The binder covers a stretch of helices and connecting loop on a DNA-binding MarR family transcriptional regulator from Burkholderiales. This surface mixes nonpolar side chains with polar and charged ones, including several arginines.

Target sequence: MNPARSHDYEAGPARPDEERGPATANLKQLLLARNDWFAREIMNSVRLSSDFAFLTPAQSRLLALMAGKPMSMAELARRLAISRQAVHKTVAELARRGILELRDDPERGNSKLVFYTEAGRELNRAGARMIERVEERIAGQIGRKGLAQLKQLLSSDWD

Starting 90-residue minibinder: SLSEYFSEEFEKLLSEKGLTEEDADGEQLKDALKELAESAVSSGESNKDIIRAFRSMLIKKAGADFVLAVALYGALKEVFDEEEIEEVFR

Predicted starting complex, target first:
Amino acid sequence: MNPARSHDYEAGPARPDEERGPATANLKQLLLARNDWFAREIMNSVRLSSDFAFLTPAQSRLLALMAGKPMSMAELARRLAISRQAVHKTVAELARRGILELRDDPERGNSKLVFYTEAGRELNRAGARMIERVEERIAGQIGRKGLAQLKQLLSSDWD
Amino acid sequence: SLSEYFSEEFEKLLSEKGLTEEDADGEQLKDALKELAESAVSSGESNKDIIRAFRSMLIKKAGADFVLAVALYGALKEVFDEEEIEEVFR
Repeated sequence: MNPARSHDYEAGPARPDEERGPATANLKQLLLARNDWFAREIMNSVRLSSDFAFLTPAQSRLLALMAGKPMSMAELARRLAISRQAVHKTVAELARRGILELRDDPERGNSKLVFYTEAGRELNRAGARMIERVEERIAGQIGRKGLAQLKQLLSSDWD
Repeated sequence: SLSEYFSEEFEKLLSEKGLTEEDADGEQLKDALKELAESAVSSGESNKDIIRAFRSMLIKKAGADFVLAVALYGALKEVFDEEEIEEVFR
């Protein structure tokens, strides 16, 4: 009834449509391959736009991390793995351009929150739209439910 | 490899201008990349090899930030025919 090693049976070849990853690829390899694919698709998407030319990479990374939400200076520093001084510099640059603004945190008297301005929200929506176009191509392959489930699984706590 | 050489020369060129990749804006990044591409053409590298090396450099820099991607594509458009760029990016 169970004469074959289940290990050998369960290690069977992957499906033919996994050409971007090896049939036996581990999760790390899959994530790297998909990041590479995403990078190429973003590049194709920006051929349609030059709206972000005024940003530095440091500014772009900070805005992407915020993703439209207010965040404290301390939280930004921790999640970007940079000093608070570096965060302050980047936020100040974006504030001078009218993209971000600082407000006192009403719940923490000596803390500041970083907010988008209206111009900042417009920039965030433009960036989100470019990402959505790439995600629509994924949904074309695995379905909208498949994409939503993939994003949910990747967002879960793995600790 | 050619993309590794270009990555090193890109950082060197930015450093000579008092910049790093993280604190240069998209116009400064584009200008440096254009200068690098023009130097490579003058050295006799083929146009498609230069375009491939720039694309590979972008992929290697992880996640392809919108800023670097716009700067790279903008620089290539100023140096090469759009048809040549499209053949590589296709």

All structures and effects described here come from computation, not from experiment. Each mutant carries substitutions in the binder and is compared with the reference, the best design so far. The first reference is the starting design, which cannot be placed reliably on the target.

## Mutant 1

Q: True or false: relative to the reference, A62E/F66L is predicted to favor binding.

A: False; predicted binding is about the same. Adding a loop charge and shrinking a helix 4 side chain leaves the placement uncertain, and neither is kept.

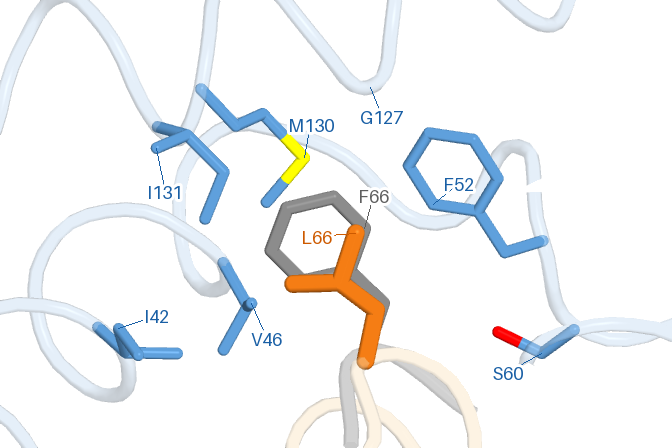
F66L near target I42, F52 and M130, with the old side chain gray, the new one orange and target residues blue. These views use one predicted model apiece and draw its polar contacts as dashes; some don't hold up in repeat predictions, and the text doesn't count them.

## Mutant 2

Q: What is the computed verdict on E22V/D25R?

A: Neutral, so the reference stays. Two acidic loop residues are replaced, but no dependable binding mode emerges.

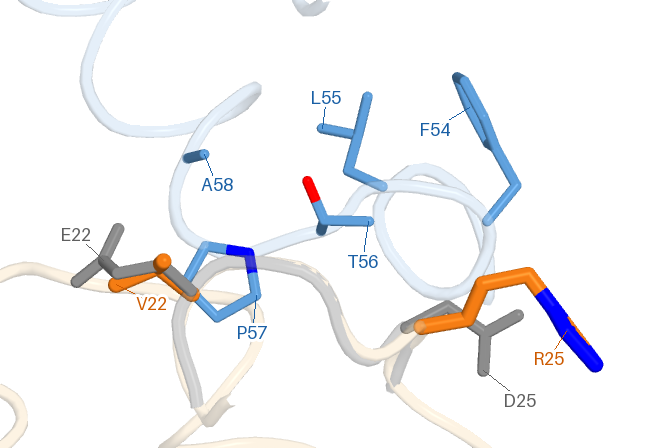
E22V/D25R near target F54 to A58, with the old binder overlaid on the new pose.

## Mutant 3

Q: Is R55L expected to disrupt association with the target?

A: No, modelled association is essentially unaffected. Trading a helix 3 charge for leucine leaves the pose unresolved and is not adopted.

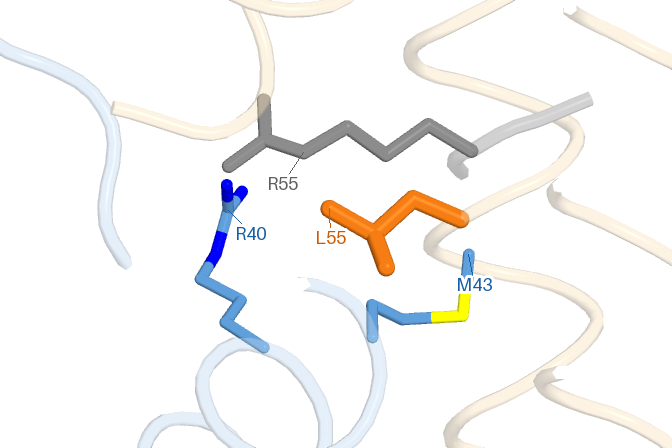
R55L beside target R40 and M43.

## Mutant 4

Q: Does A24E/E86I retain less predicted affinity than the reference?

A: Yes, it retains less and is dropped. A loop gains an acid and helix 5 loses one, but there are no reliable contacts to explain the decline.

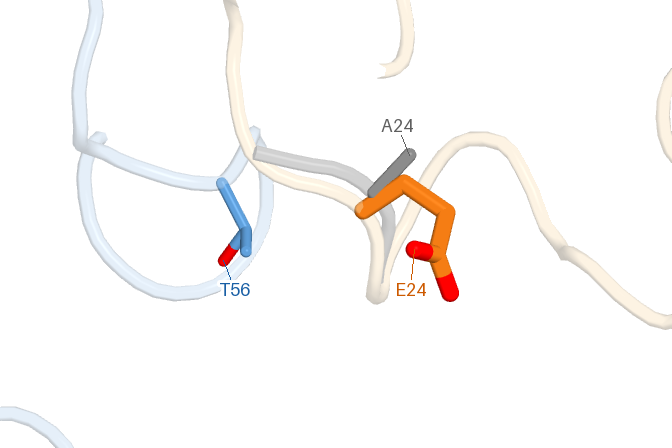
A24E beside target T56.

## Mutant 5

Q: True or false: A64Y is predicted to favor binding.

A: False; predicted binding hardly changes, and the reference stands. An aromatic ring at this loop position does not settle the binder's placement.

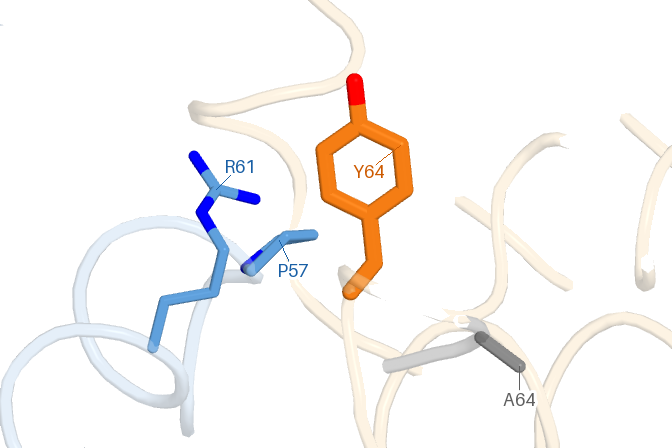
A64Y near target P57 and R61, with the old binder overlaid on the new pose.

## Mutant 6

Q: What is the predicted verdict on E27D/R55Y?

A: Neutral. Contacts can now be described: binder Y55 hydrogen-bonds to target R40 and rests against R40 and M43, while binder D27 grazes target A53. They bring no clear advantage, so the pair is set aside.

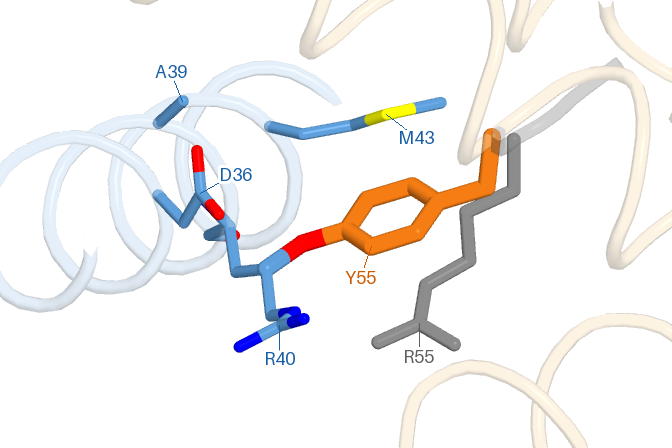
R55Y among target D36, A39, R40 and M43.

## Mutant 7

Q: Does S42D disrupt the modelled association?

A: No, it is about the same. The pose is uncertain with either residue at this helix 2 position, and serine stays.

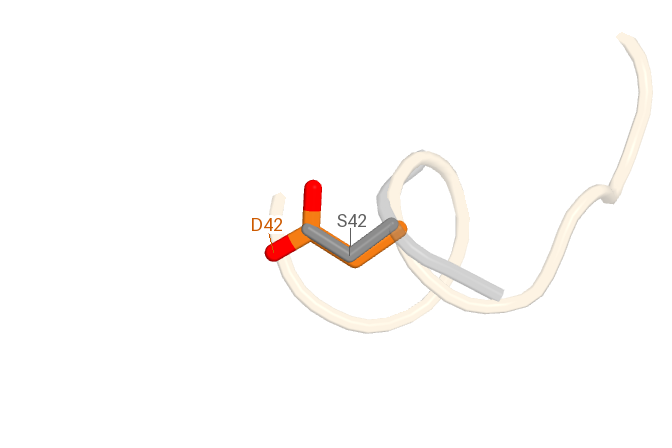
S42D, with no target residue near enough to draw.

## Mutant 8

Q: Is A24V/L29R expected to retain less affinity than the reference?

A: Yes, predicted affinity falls, and the pair is discarded. Arginine may remove useful nonpolar surface from helix 2, but neither design has a trustworthy pose to confirm this.

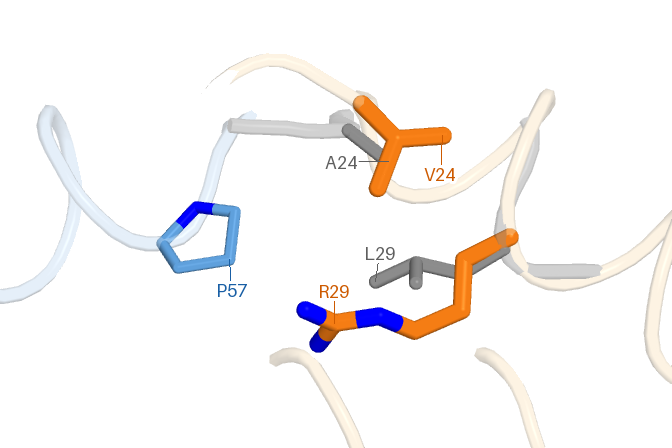
A24V/L29R near target P57, with the old binder overlaid on the new pose.

## Mutant 9

Q: True or false: L72A/E86H is expected to favor binding.

A: False; computed binding is similar. Trimming a helix 4 leucine and replacing a helix 5 acid leaves docking ambiguous. The starting design remains the reference.

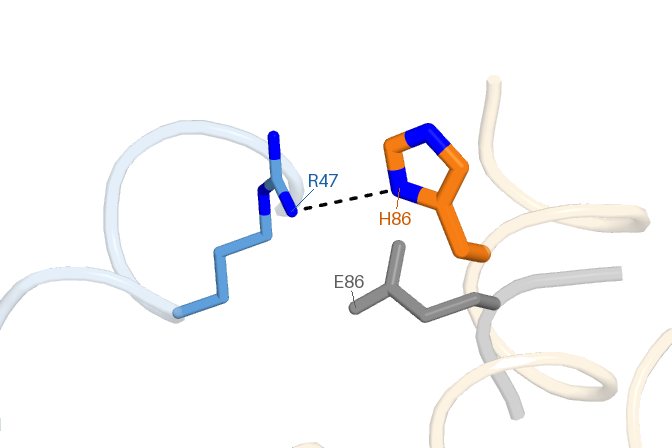
E86H beside target R47.

## Mutant 10

Q: What is the computed verdict on V70F?

A: Beneficial, by a large margin. The previously unplaced binder takes a defined pose, with F70 of helix 4 against target S50 and A53. The larger ring probably reaches nonpolar surface that valine cannot. This becomes the reference.

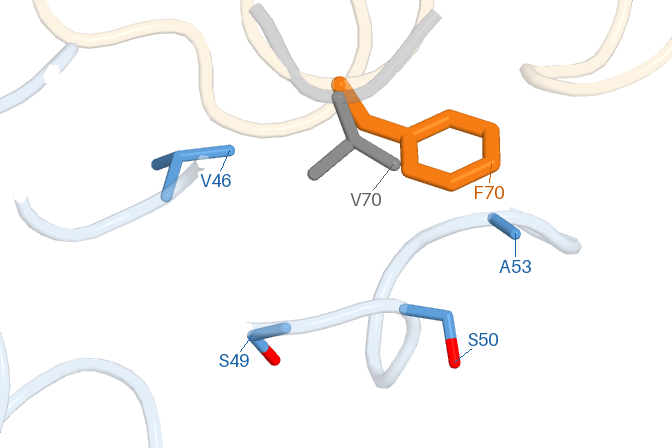
V70F among target V46, S49, S50 and A53.

## Mutant 11

Q: Is G26L predicted to disrupt association?

A: Yes, severely, so glycine stays. Binder G26 forms backbone-to-backbone hydrogen bonds with target A53 and L55, and with leucine the defined pose disappears. Such a close approach probably leaves little room for a side chain.

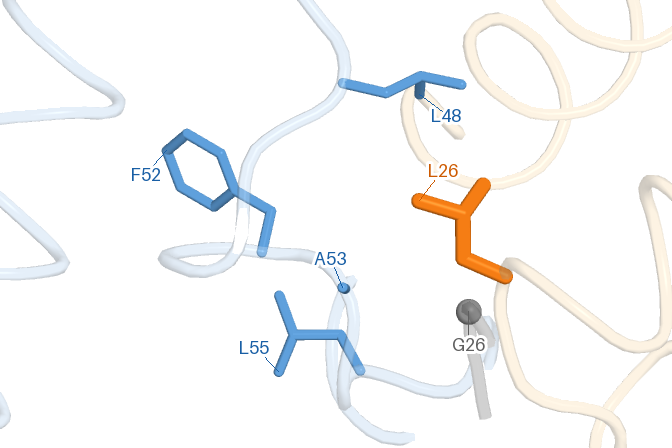
G26L near target L48, F52, A53 and L55.

## Mutant 12

Q: Does L58Y/Y73M retain less predicted affinity than the reference?

A: No, it holds more, and both substitutions carry forward. Binder L58 touches only target M43, whereas Y58 also reaches A39 and I42. Binder M73 keeps tyrosine's contact with target R47 and adds M43 and V46, while binder F89 gains target N44. Broader packing along this target helix is the likely cause, though neither substitution can be credited alone.

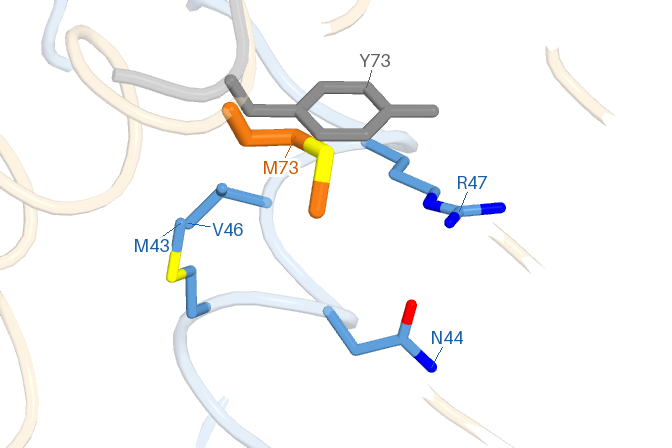
Y73M among target M43, N44, V46 and R47.

## Mutant 13

Q: True or false: F89Y is predicted to favor binding.

A: False; it is predicted to disfavor binding and is rejected. Both rings contact target M43 and N44. Binder F70 gains target S49, but binder A69 and M73 lose target V46, and M73 also loses target R47. The added hydroxyl may shift the neighboring packing.

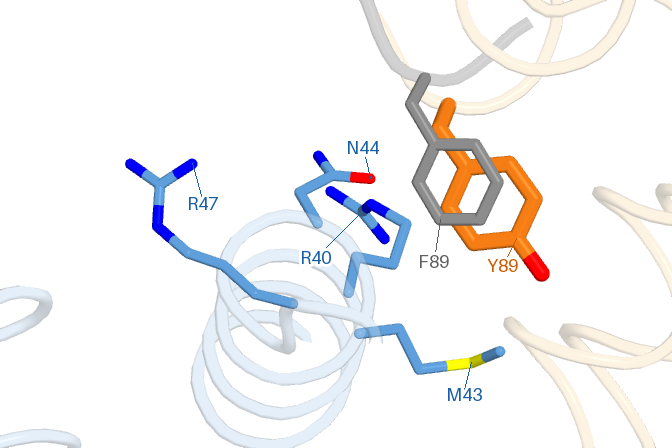
F89Y among target R40, M43, N44 and R47.

## Mutant 14

Q: What is the modelled verdict on G26S/Y58H?

A: Strongly detrimental, so the reference holds. Binder S26 hydrogen-bonds only to the backbone of target A53, where glycine also holds L55. Binder H58 gains a hydrogen bond to target A39's backbone but loses I42. Backbone hydrogen bonds from binder E22 and E27 vanish too. Crowding at position 26 would fit the G26L result, although histidine may share the blame.

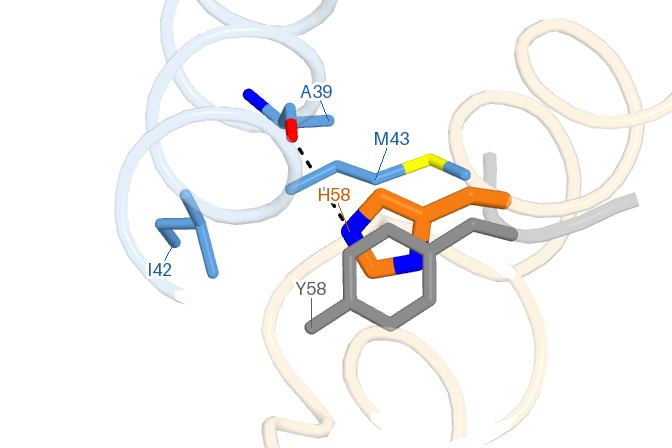
Y58H beside target A39, I42 and M43.

## Mutant 15

Q: Does D65N disrupt the predicted association?

A: No, it is about the same, and aspartate stays. Binder N65 still rests on target P57, trading a salt bridge to target R61 and a hydrogen bond to S60 for a hydrogen bond to P57's backbone. The charge appears dispensable, perhaps because the new bond compensates.

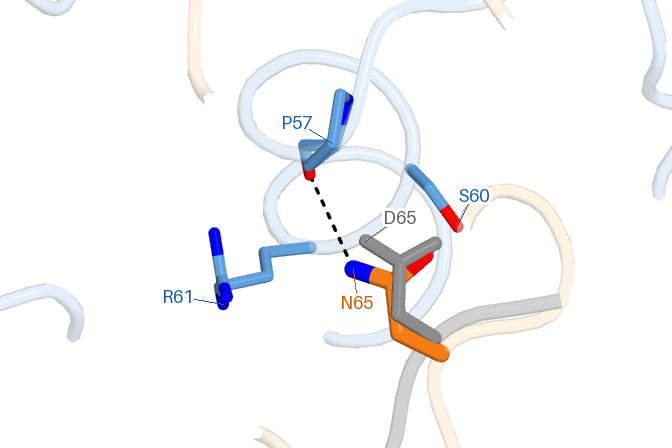
D65N beside target P57, S60 and R61.

## Mutant 16

Q: Does E27W/L29V retain less computed affinity than the reference?

A: Yes, far less, and it is dropped. Binder W27 keeps the backbone bond to target A53 and adds contact with S50, but the shorter binder V29 loses leucine's hold on target P57. Binder E22, D65 and V67 also lose contacts with target A58, P57 and T56, respectively. A loosened grip on this segment is plausible, though the two effects cannot be separated.

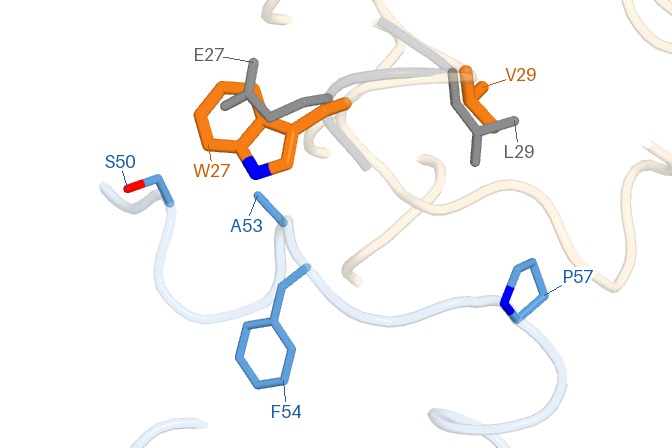
E27W/L29V near target S50, A53, F54 and P57.

## Mutant 17

Q: True or false: D25T/I59V is predicted to favor binding.

A: True, and both are kept. Binder T25 lies against target F54, as aspartate does, while binder V59 adds target R40 to isoleucine's contact with D36. Binder F70 gains target L48 and F52. Meanwhile, target R47 loses its contact with binder M73 and its salt bridges to binder E82 and E86. Better seating of F70 may outweigh those losses, but neither substitution is tested alone.

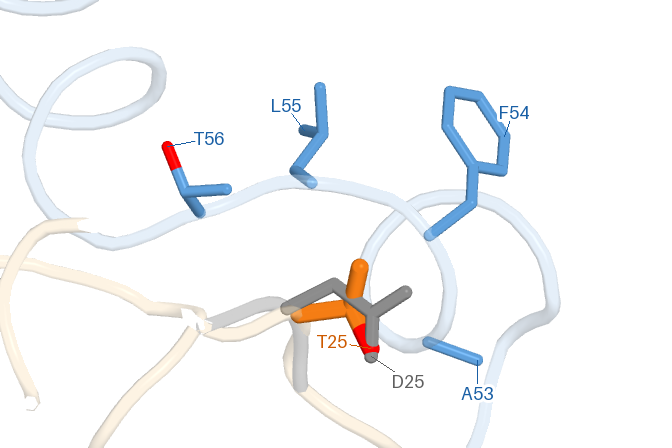
D25T near target A53, F54, L55 and T56.

## What the target wants

The best design overall carries D25T/L58Y/I59V/V70F/Y73M. It has a confidently modelled interface and is predicted to bind far better than the start.

Final sequence: SLSEYFSEEFEKLLSEKGLTEEDATGEQLKDALKELAESAVSSGESNKDIIRAFRSMYVKKAGADFVLAFALMGALKEVFDEEEIEEVFR

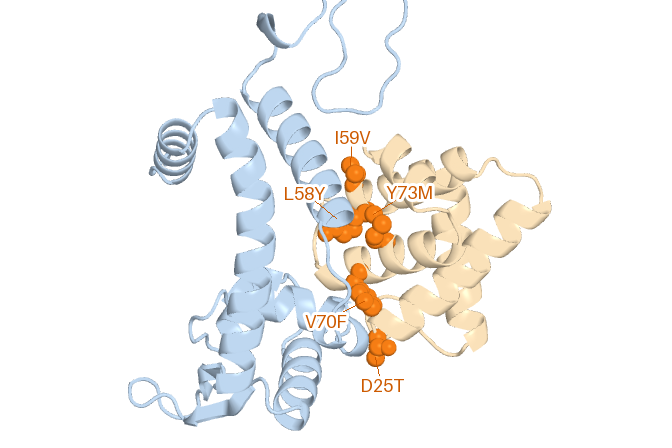
The final complex, with the target pale blue, the binder pale orange and side chains changed from the start as orange spheres.

The predictions favor phenylalanine at binder position 70, against target L48, F52 and A53; it gives the only large gain. They also favor broad, mostly nonpolar packing around target M43, supplied by binder Y58, L72, M73 and F89. Binder F66 extends the packing to target I42, F52 and M130, and the compact binder T25 and V59 are favored as a pair.

Along target A53 to P57, the predictions favor glycine at binder position 26 for close backbone hydrogen bonding, supported by nonpolar binder L29 and V67. They argue against a side chain at 26 or a hydroxyl on the ring at 89, and less certainly against replacing L29, which changes only alongside other substitutions. The salt bridges from binder D65, E82 and E86 appear to matter less than snug packing and backbone pairing.